# A helical minibinder against gluconokinase

The target was gluconokinase from Actinomycetes, an enzyme that phosphorylates gluconate. Its site centred on a short, alanine-rich helix, flanked by aspartates and loops.

Target sequence: MGIDHVVVMGVSGVGKSSVGPRLASHLGWTFADADDFHPAANIAKMSAGIPLTTADRAPWLETVRAWMAEAAPGTGTVVACSALRREYRNVLSSAGSEVLFVHLHADAETLRRRMQQRDHFMPTDLLDSQIADLEPLHESETGLTVDAADDLETVLVNLFNRIDTRTTTPEMQVNA

Starting binder, 64 residues: MTEEELEEIKKLLREMIEFTEKRGGDSSLLKDLLENATDEQLEKFHKNYDYYKKMFKRQYKYYQ

Folding the sequences together gives this model.
Amino acid sequence: MGIDHVVVMGVSGVGKSSVGPRLASHLGWTFADADDFHPAANIAKMSAGIPLTTADRAPWLETVRAWMAEAAPGTGTVVACSALRREYRNVLSSAGSEVLFVHLHADAETLRRRMQQRDHFMPTDLLDSQIADLEPLHESETGLTVDAADDLETVLVNLFNRIDTRTTTPEMQVNA
Amino acid sequence: MTEEELEEIKKLLREMIEFTEKRGGDSSLLKDLLENATDEQLEKFHKNYDYYKKMFKRQYKYYQ
């Protein structure tokens, strides 16, 4: 049995929303952004600067896990989710037979430059808090780290090569 | 913040309440924020308004 789900993880601004859909298209899998599953109460707390508790995150993470687990047979999922702490990754890893965590990494200086060059502004205190929260992938976790400082196409080529040797062989010839 | 900006925040909270209640969810925290948010909470809401409004609005693609 190969990998049946991928979580594209990392801090805000690292490129999860650019990489995730492209990876899903490459695999023939379904894509979702985990932020789309936050209950409105969580969004309001974050808006007001109120930290989310474990109790707030648990139903959100379970919703993401359930969405991943409900994939049709023969189809996997790709989820963009910050997944910064190992306990969050443990919840998501229970969605299938083998969940791969792809950590998109760029140093803080690179991320700050990217934020300054964009039209929209992510809150800067959000980036700092996420960097502080990040627990790197442990060697016992199924994961790989990708340097996201390169241009998107270089990142994708490297990622696709590393992933193609790990995924369940799809029945792609049936769809031709 | 201006009175107009405060009304924008309240409008978004009311939208969140309606969205939550249409799905049978618990809107009590949202109603508490609408009625009782502190000045500090409102200033942070104002600072982060565009970012989190966009996050909430993405929910609508799952709304039917």
């Amino acid at each position: 049995m190969g990998i049946d789900h991928v979580v594209v993880m990392g801090v805000s601004g690292v490129g999860k929303s650019s990489v995730g859909p492209r990876l899903a298209s490459h695999l023939g899998w379904t894509f979702a952004d985990a932020d789309d599953f936050h209950p409105a109460a969580n969004i309001a707390k974050m808006s007001a600067g109120i930290p989310l508790t474990t109790a707030d995150r648990a139903p959100w993470l379970e919703t993401v896990r359930a969405w991943m687990a409900e994939a049709a047979p023969g189809t996997g999922t790709v989820v963009a989710c910050s997944a910064l702490r190992r306990e969050y990754r443990n919840v998501l890893s229970s969605a299938g037979s083998e969940v791969l965590f792809v950590h998109l990494h760029a140093d803080a200086e690179t991320l700050r430059r990217r934020m300054q060059q964009r039209d929209h502004f992510m809150p800067t205190d959000l980036l700092d808090s996420q960097i502080a929260d990040l627990e790197p992938l442990h060697e016992s976790e199924t994961g790989l780290t990708v340097d996201a400082a390169d241009d998107l196409e270089t990142v994708l080529v490297n990622l696709f090569n590393r992933i193609d040797t790990r995924t369940t062989t799809p029945e792609m010839q049936v769809n031709a | 913040m201006t009175e107009e900006e405060l009304e924008e925040i309240k409008k978004l909270l009311r939208e969140m309440i309606e969205f939550t209640e249409k799905r049978g969810g618990d809107s009590s925290l949202l109603k508490d924020l609408l009625e009782n948010a502190t000045d500090e909470q409102l200033e942070k809401f104002h600072k982060n308004y565009d970012y989190y409004k966009k996050m909430f609005k993405r929910q609508y693609k799952y709304y039917q």

Nothing was measured, and every structure and outcome here came from computational prediction. All mutations were in the binder, and each trial began from the running best.

## Helices 1 and 2 against the alanine-rich face

Trial 1 combined E8K and T20E in helix 1. E8 had no lasting contact, and T20 only grazed target A40. By the model's reckoning, the variant was a stronger binder than the start, and it became the running best. K8 stayed out of the interface, while E20 rested on target A40 and hydrogen-bonded to its backbone. The longer side chain's reach may have helped, although neither mutation was tested alone.

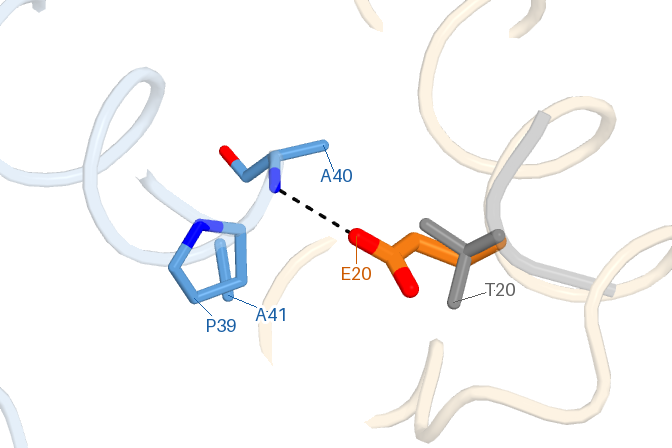
T20E beside target P39, A40 and A41, with the old side chain gray, the new one orange and target residues blue. Only one of the repeated predictions is pictured each time, with dashes for its possible hydrogen bonds; only those that persist from model to model count as bonds in the text.

Trial 2 made L33V in helix 2, where leucine lay against target A44. Interaction with the target was predicted to be strongly disfavoured. Valine made no persistent contact, and binder Q59 lost touch with target I43. Since alanine protrudes so little, its partner probably needed leucine's length.

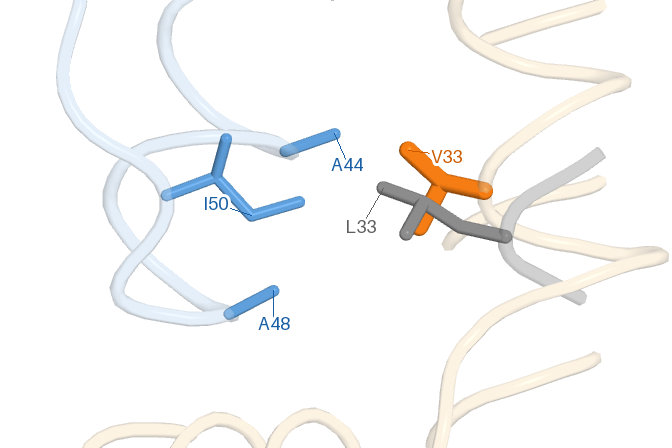
L33V with target A44, A48 and I50.

Trial 3 paired E20Q, at the residue hydrogen-bonded to target A40, with D50Y, at a helix 3 position lacking a regular partner. The computed binding verdict was much worsened. Q20 still touched target A40 but lost the hydrogen bond, and Y50 found no partner. Either that loss or the bulky ring could have been responsible.

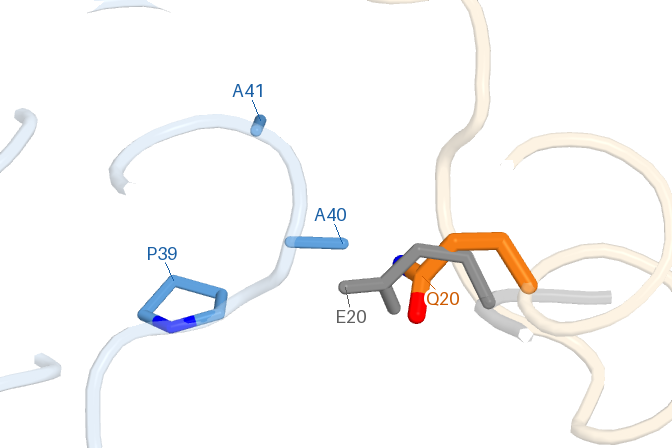
E20Q with target P39, A40 and A41.

## The acidic edge and its surroundings

Trial 4 introduced L29I and K61R. L29 in helix 2 touched target A41 and K45, while K61 in helix 3 formed a salt bridge with target D36. The model rated the variant about as good a binder as the running best, and it was not adopted. Both replacements kept those contacts, as might be expected when hydrophobic bulk and positive charge are conserved.

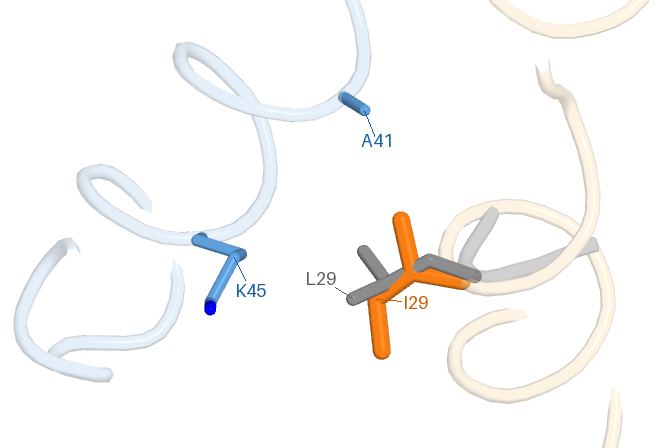
L29I with target A41 and K45.

Trial 5 joined D50L to R58H in helix 3. D50 was unengaged, whereas R58 lay against target D36 in a salt bridge. Binding was expected to be heavily disfavoured. The model could not place the variant reliably. Histidine, shorter and mostly uncharged, would be a poor substitute in an ion pair, but D50L may have shared the blame.

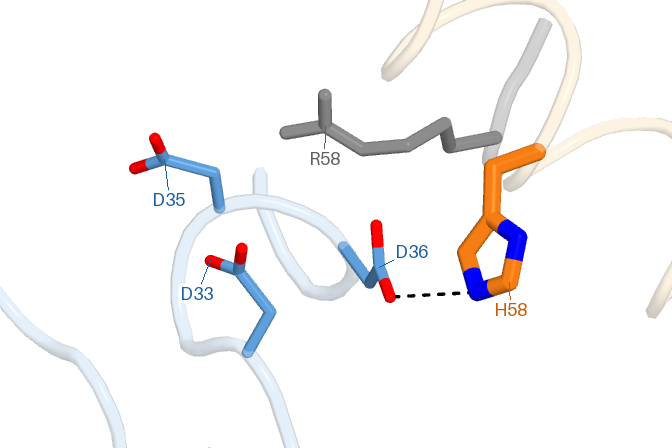
R58H with target D33, D35 and D36.

## Helix 3 along the target backbone

Trial 6 made F45Q. The phenylalanine covered target S47 and A48, and its backbone hydrogen-bonded to that of S47. The predicted verdict was sharply worsened binding. No trustworthy bound arrangement emerged. Glutamine offers the same backbone groups, so the missing hydrophobic ring was the likely cause.

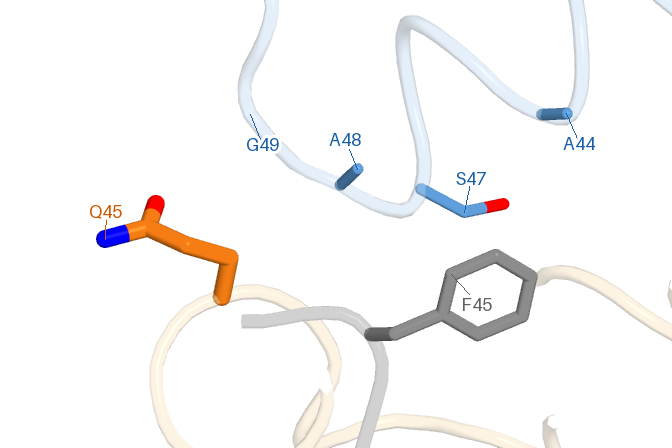
F45Q, superimposed on the earlier design's pose, with target A44, S47, A48 and G49.

Trial 7 tested D50T alone, replacing an aspartate with no sustained target contact. In the model, the variant bound about as well as the running best, which was retained. Threonine reached target H120 without evident benefit. The negative charge at binder position 50 thus seemed dispensable.

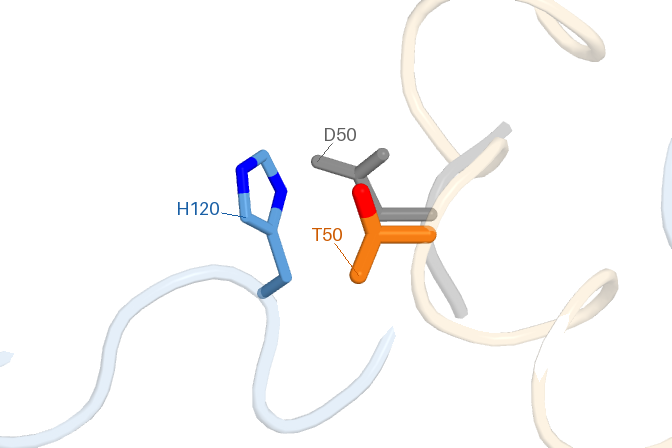
D50T with target H120.

Trial 8 made Q59S. The glutamine touched target I43 and hydrogen-bonded to the backbones of target D36 and H38. Interaction was predicted to be favoured, and this variant became the running best. Serine kept only the bond to target H38, while binder F19 gained contact with target A40. A smaller side chain may have let the helices settle more comfortably, outweighing the lost contacts.

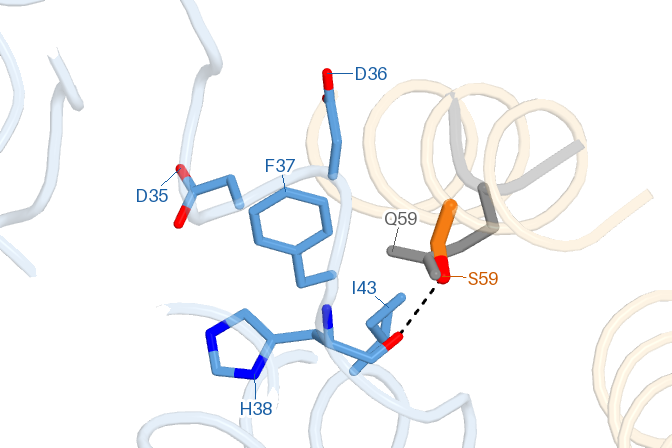
Q59S with target D35, D36, F37, H38 and I43.

## The hydrophobic centre and its rim

Trial 9 combined F19R and Y52R. F19 in helix 1 met target A40, and Y52 in helix 3 nestled against target I43, M46 and S47. By the model's estimate, this was a far weaker binder than the running best. Its position on the target could not be assigned with confidence. Putting charges against largely nonpolar surface was probably costly, though the two effects could not be separated.

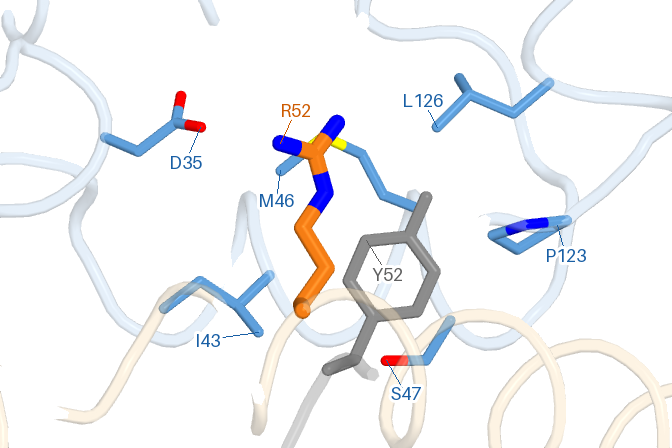
Y52R, superimposed on the earlier design's pose, with target D35, I43, M46, S47, P123 and L126.

Trial 10 made Q41R and Y51W in helix 3. Q41 touched target A48 and I50, and Y51 leaned on target loop residues M122 and P123. Binding was computed to be disfavoured. R41 kept its partners, but W51 retained only target M122. The larger ring may have fitted the loop less well, although the added charge could also have mattered.

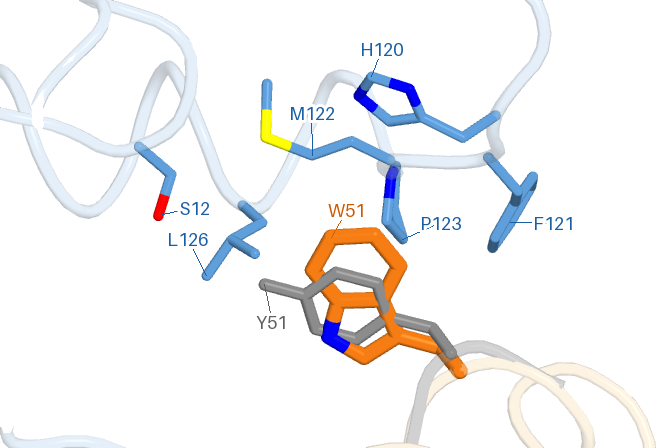
Y51W with target S12, H120, F121, M122, P123 and L126.

Trial 11 made L30I in helix 2, where leucine covered target A40 and A41. The modelled binding verdict was steady, and the mutation was not carried forward. Isoleucine also reached target A44, and binder L33 gained target A48. However, binder L29 lost target A41 and binder Q41 lost target I50, suggesting that packing had merely been redistributed.

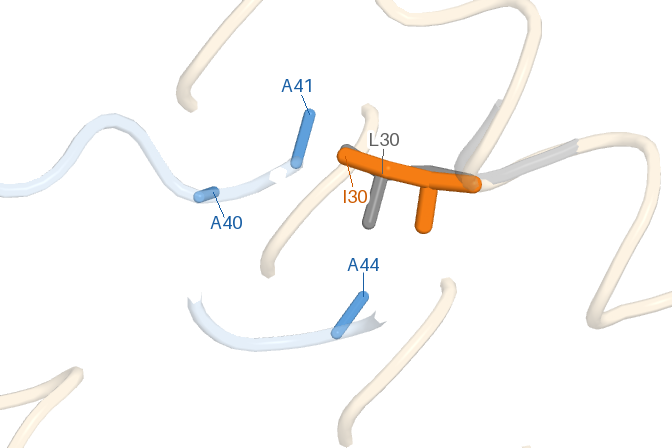
L30I with target A40, A41 and A44.

Trial 12 changed neighbours in helix 3, with M55V and F56H. M55 touched target D35 and I43, and F56 touched target A40 and I43. The model judged the variant a much weaker binder than the running best. It yielded no dependable binding geometry. Shortening one side chain and making the other more polar plausibly uncovered target I43, and valine also suits helices poorly, but neither mutation was isolated.

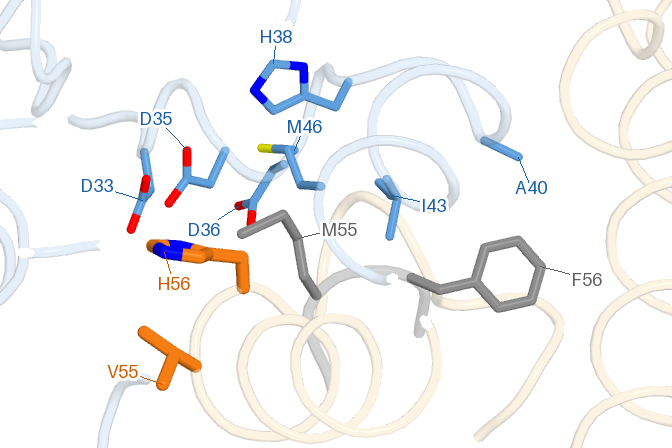
F56H and M55V, superimposed on the earlier design's pose, with target D33, D35, D36, H38, A40, I43 and M46.

## Around target S47 and A48

Trial 13 paired K44L with D50L in helix 3. K44 rested on target A48, while D50 had no regular partner. Interaction was predicted to be strongly disfavoured. L44 still met target A48 and L50 stayed unengaged, but binder F19, Q41 and S59 lost their respective contacts with target A40, I50 and H38. Replacing charged residues with leucines may have shifted the binder, though local contacts did not explain the decline or assign it to either mutation.

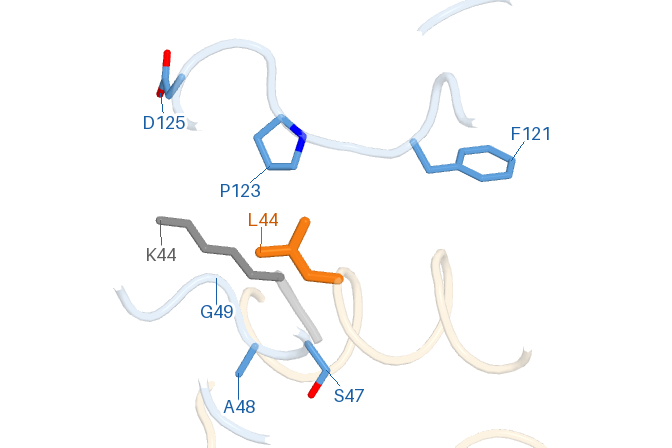
K44L with target S47, A48, G49, F121, P123 and D125.

Trial 14 made F45Y, adding a hydroxyl to the ring over target S47 and A48. The computed verdict was worsened binding. Tyrosine kept the existing contacts, touched target A44 and hydrogen-bonded to its backbone, while binder Q41 lost target I50. The new bond perhaps failed to repay the cost of stripping water from the hydroxyl and accommodating it.

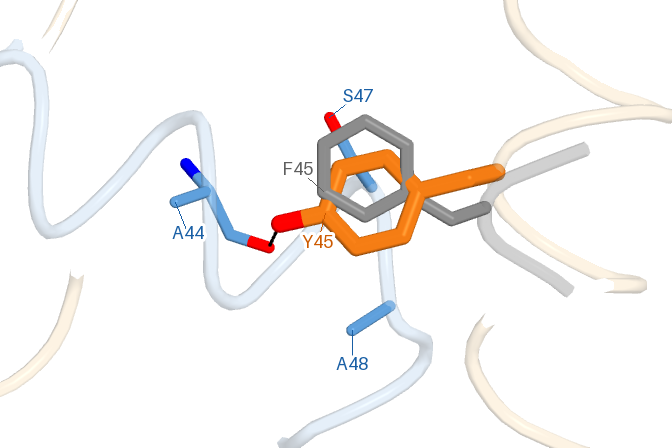
F45Y with target A44, S47 and A48.

Trial 15 made K44Q, replacing the lysine beside target A48. By the model's reckoning, the variant roughly matched the running best, which stayed unchanged. Glutamine touched target A48 and G49, suggesting that a long polar side chain sufficed without a positive charge.

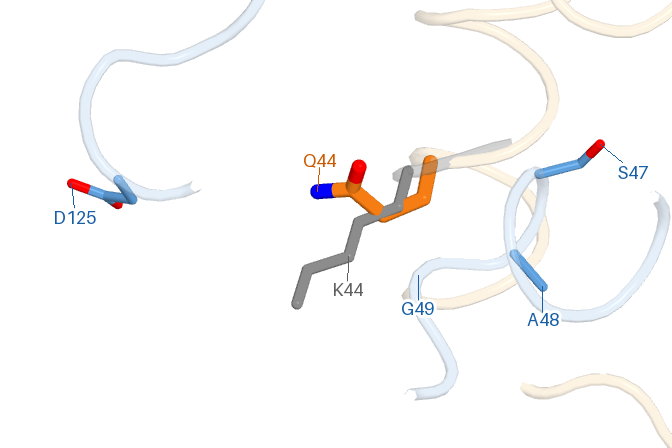
K44Q with target S47, A48, G49 and D125.

Trial 16 tested Y52K, removing the ring that met target I43, M46 and S47. Binding was expected to be greatly disfavoured. Lysine retained only target S47, hydrogen-bonding to its backbone. Binder M55 gained target H38 and M46, and binder Y62 reached target W67, but binder F19, Q41 and S59 lost their respective links to target A40, I50 and H38. A flexible, charged chain apparently could not fill the ring's place, and the interface rearranged.

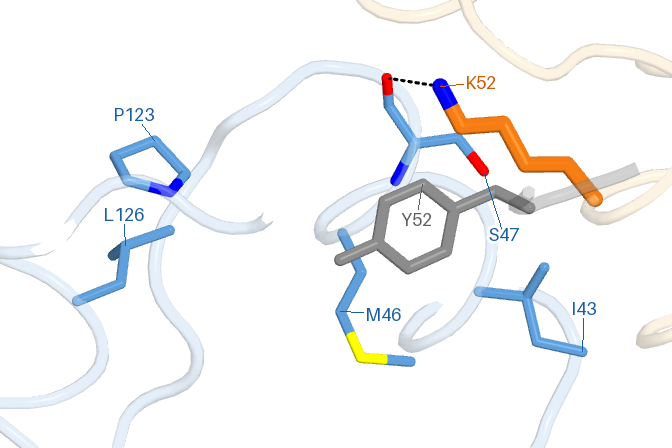
Y52K with target I43, M46, S47, P123 and L126.

## The interface as a whole

The overall best design came from trial 8 and carried E8K, T20E and Q59S. It was predicted to bind far better than the start, with a confidently modelled interface.

Final binder: MTEEELEKIKKLLREMIEFEEKRGGDSSLLKDLLENATDEQLEKFHKNYDYYKKMFKRSYKYYQ

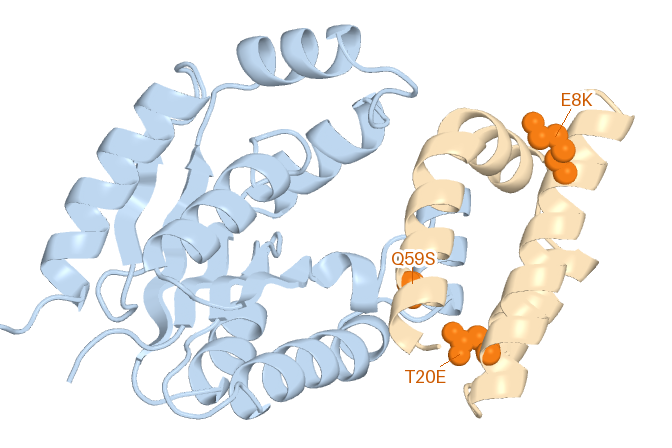
The final complex, with the target pale blue, the binder pale orange and side chains differing from the start as orange spheres.

The predictions favoured a binder that covered target A40, I43, A44 and A48 with hydrophobic side chains. The clearest preferences were for leucine's reach at binder position 33, phenylalanine at 45 and tyrosine's ring at 52. Binder M55 and F56 mattered when changed together, while M16, never varied, also lay on this face.

Around that centre, the favoured binder had glutamate at 20, introduced alongside K8, and a small serine at 59, with E20 and S59 both hydrogen-bonded to target backbone. It kept R58 paired with target D36 and Y51 against the target loop, though the evidence for both came from double mutations. Conservative changes at binder positions 29, 30 and 61 were tolerated, as were polar ones at 44 and 50.

The predictions argued against shortening binder L33 or putting polar or charged groups in place of the central rings. Large hydrophobic residues at binder position 50 were also suspect, although never tested alone. An added contact or hydrogen bond did not by itself ensure better predicted binding.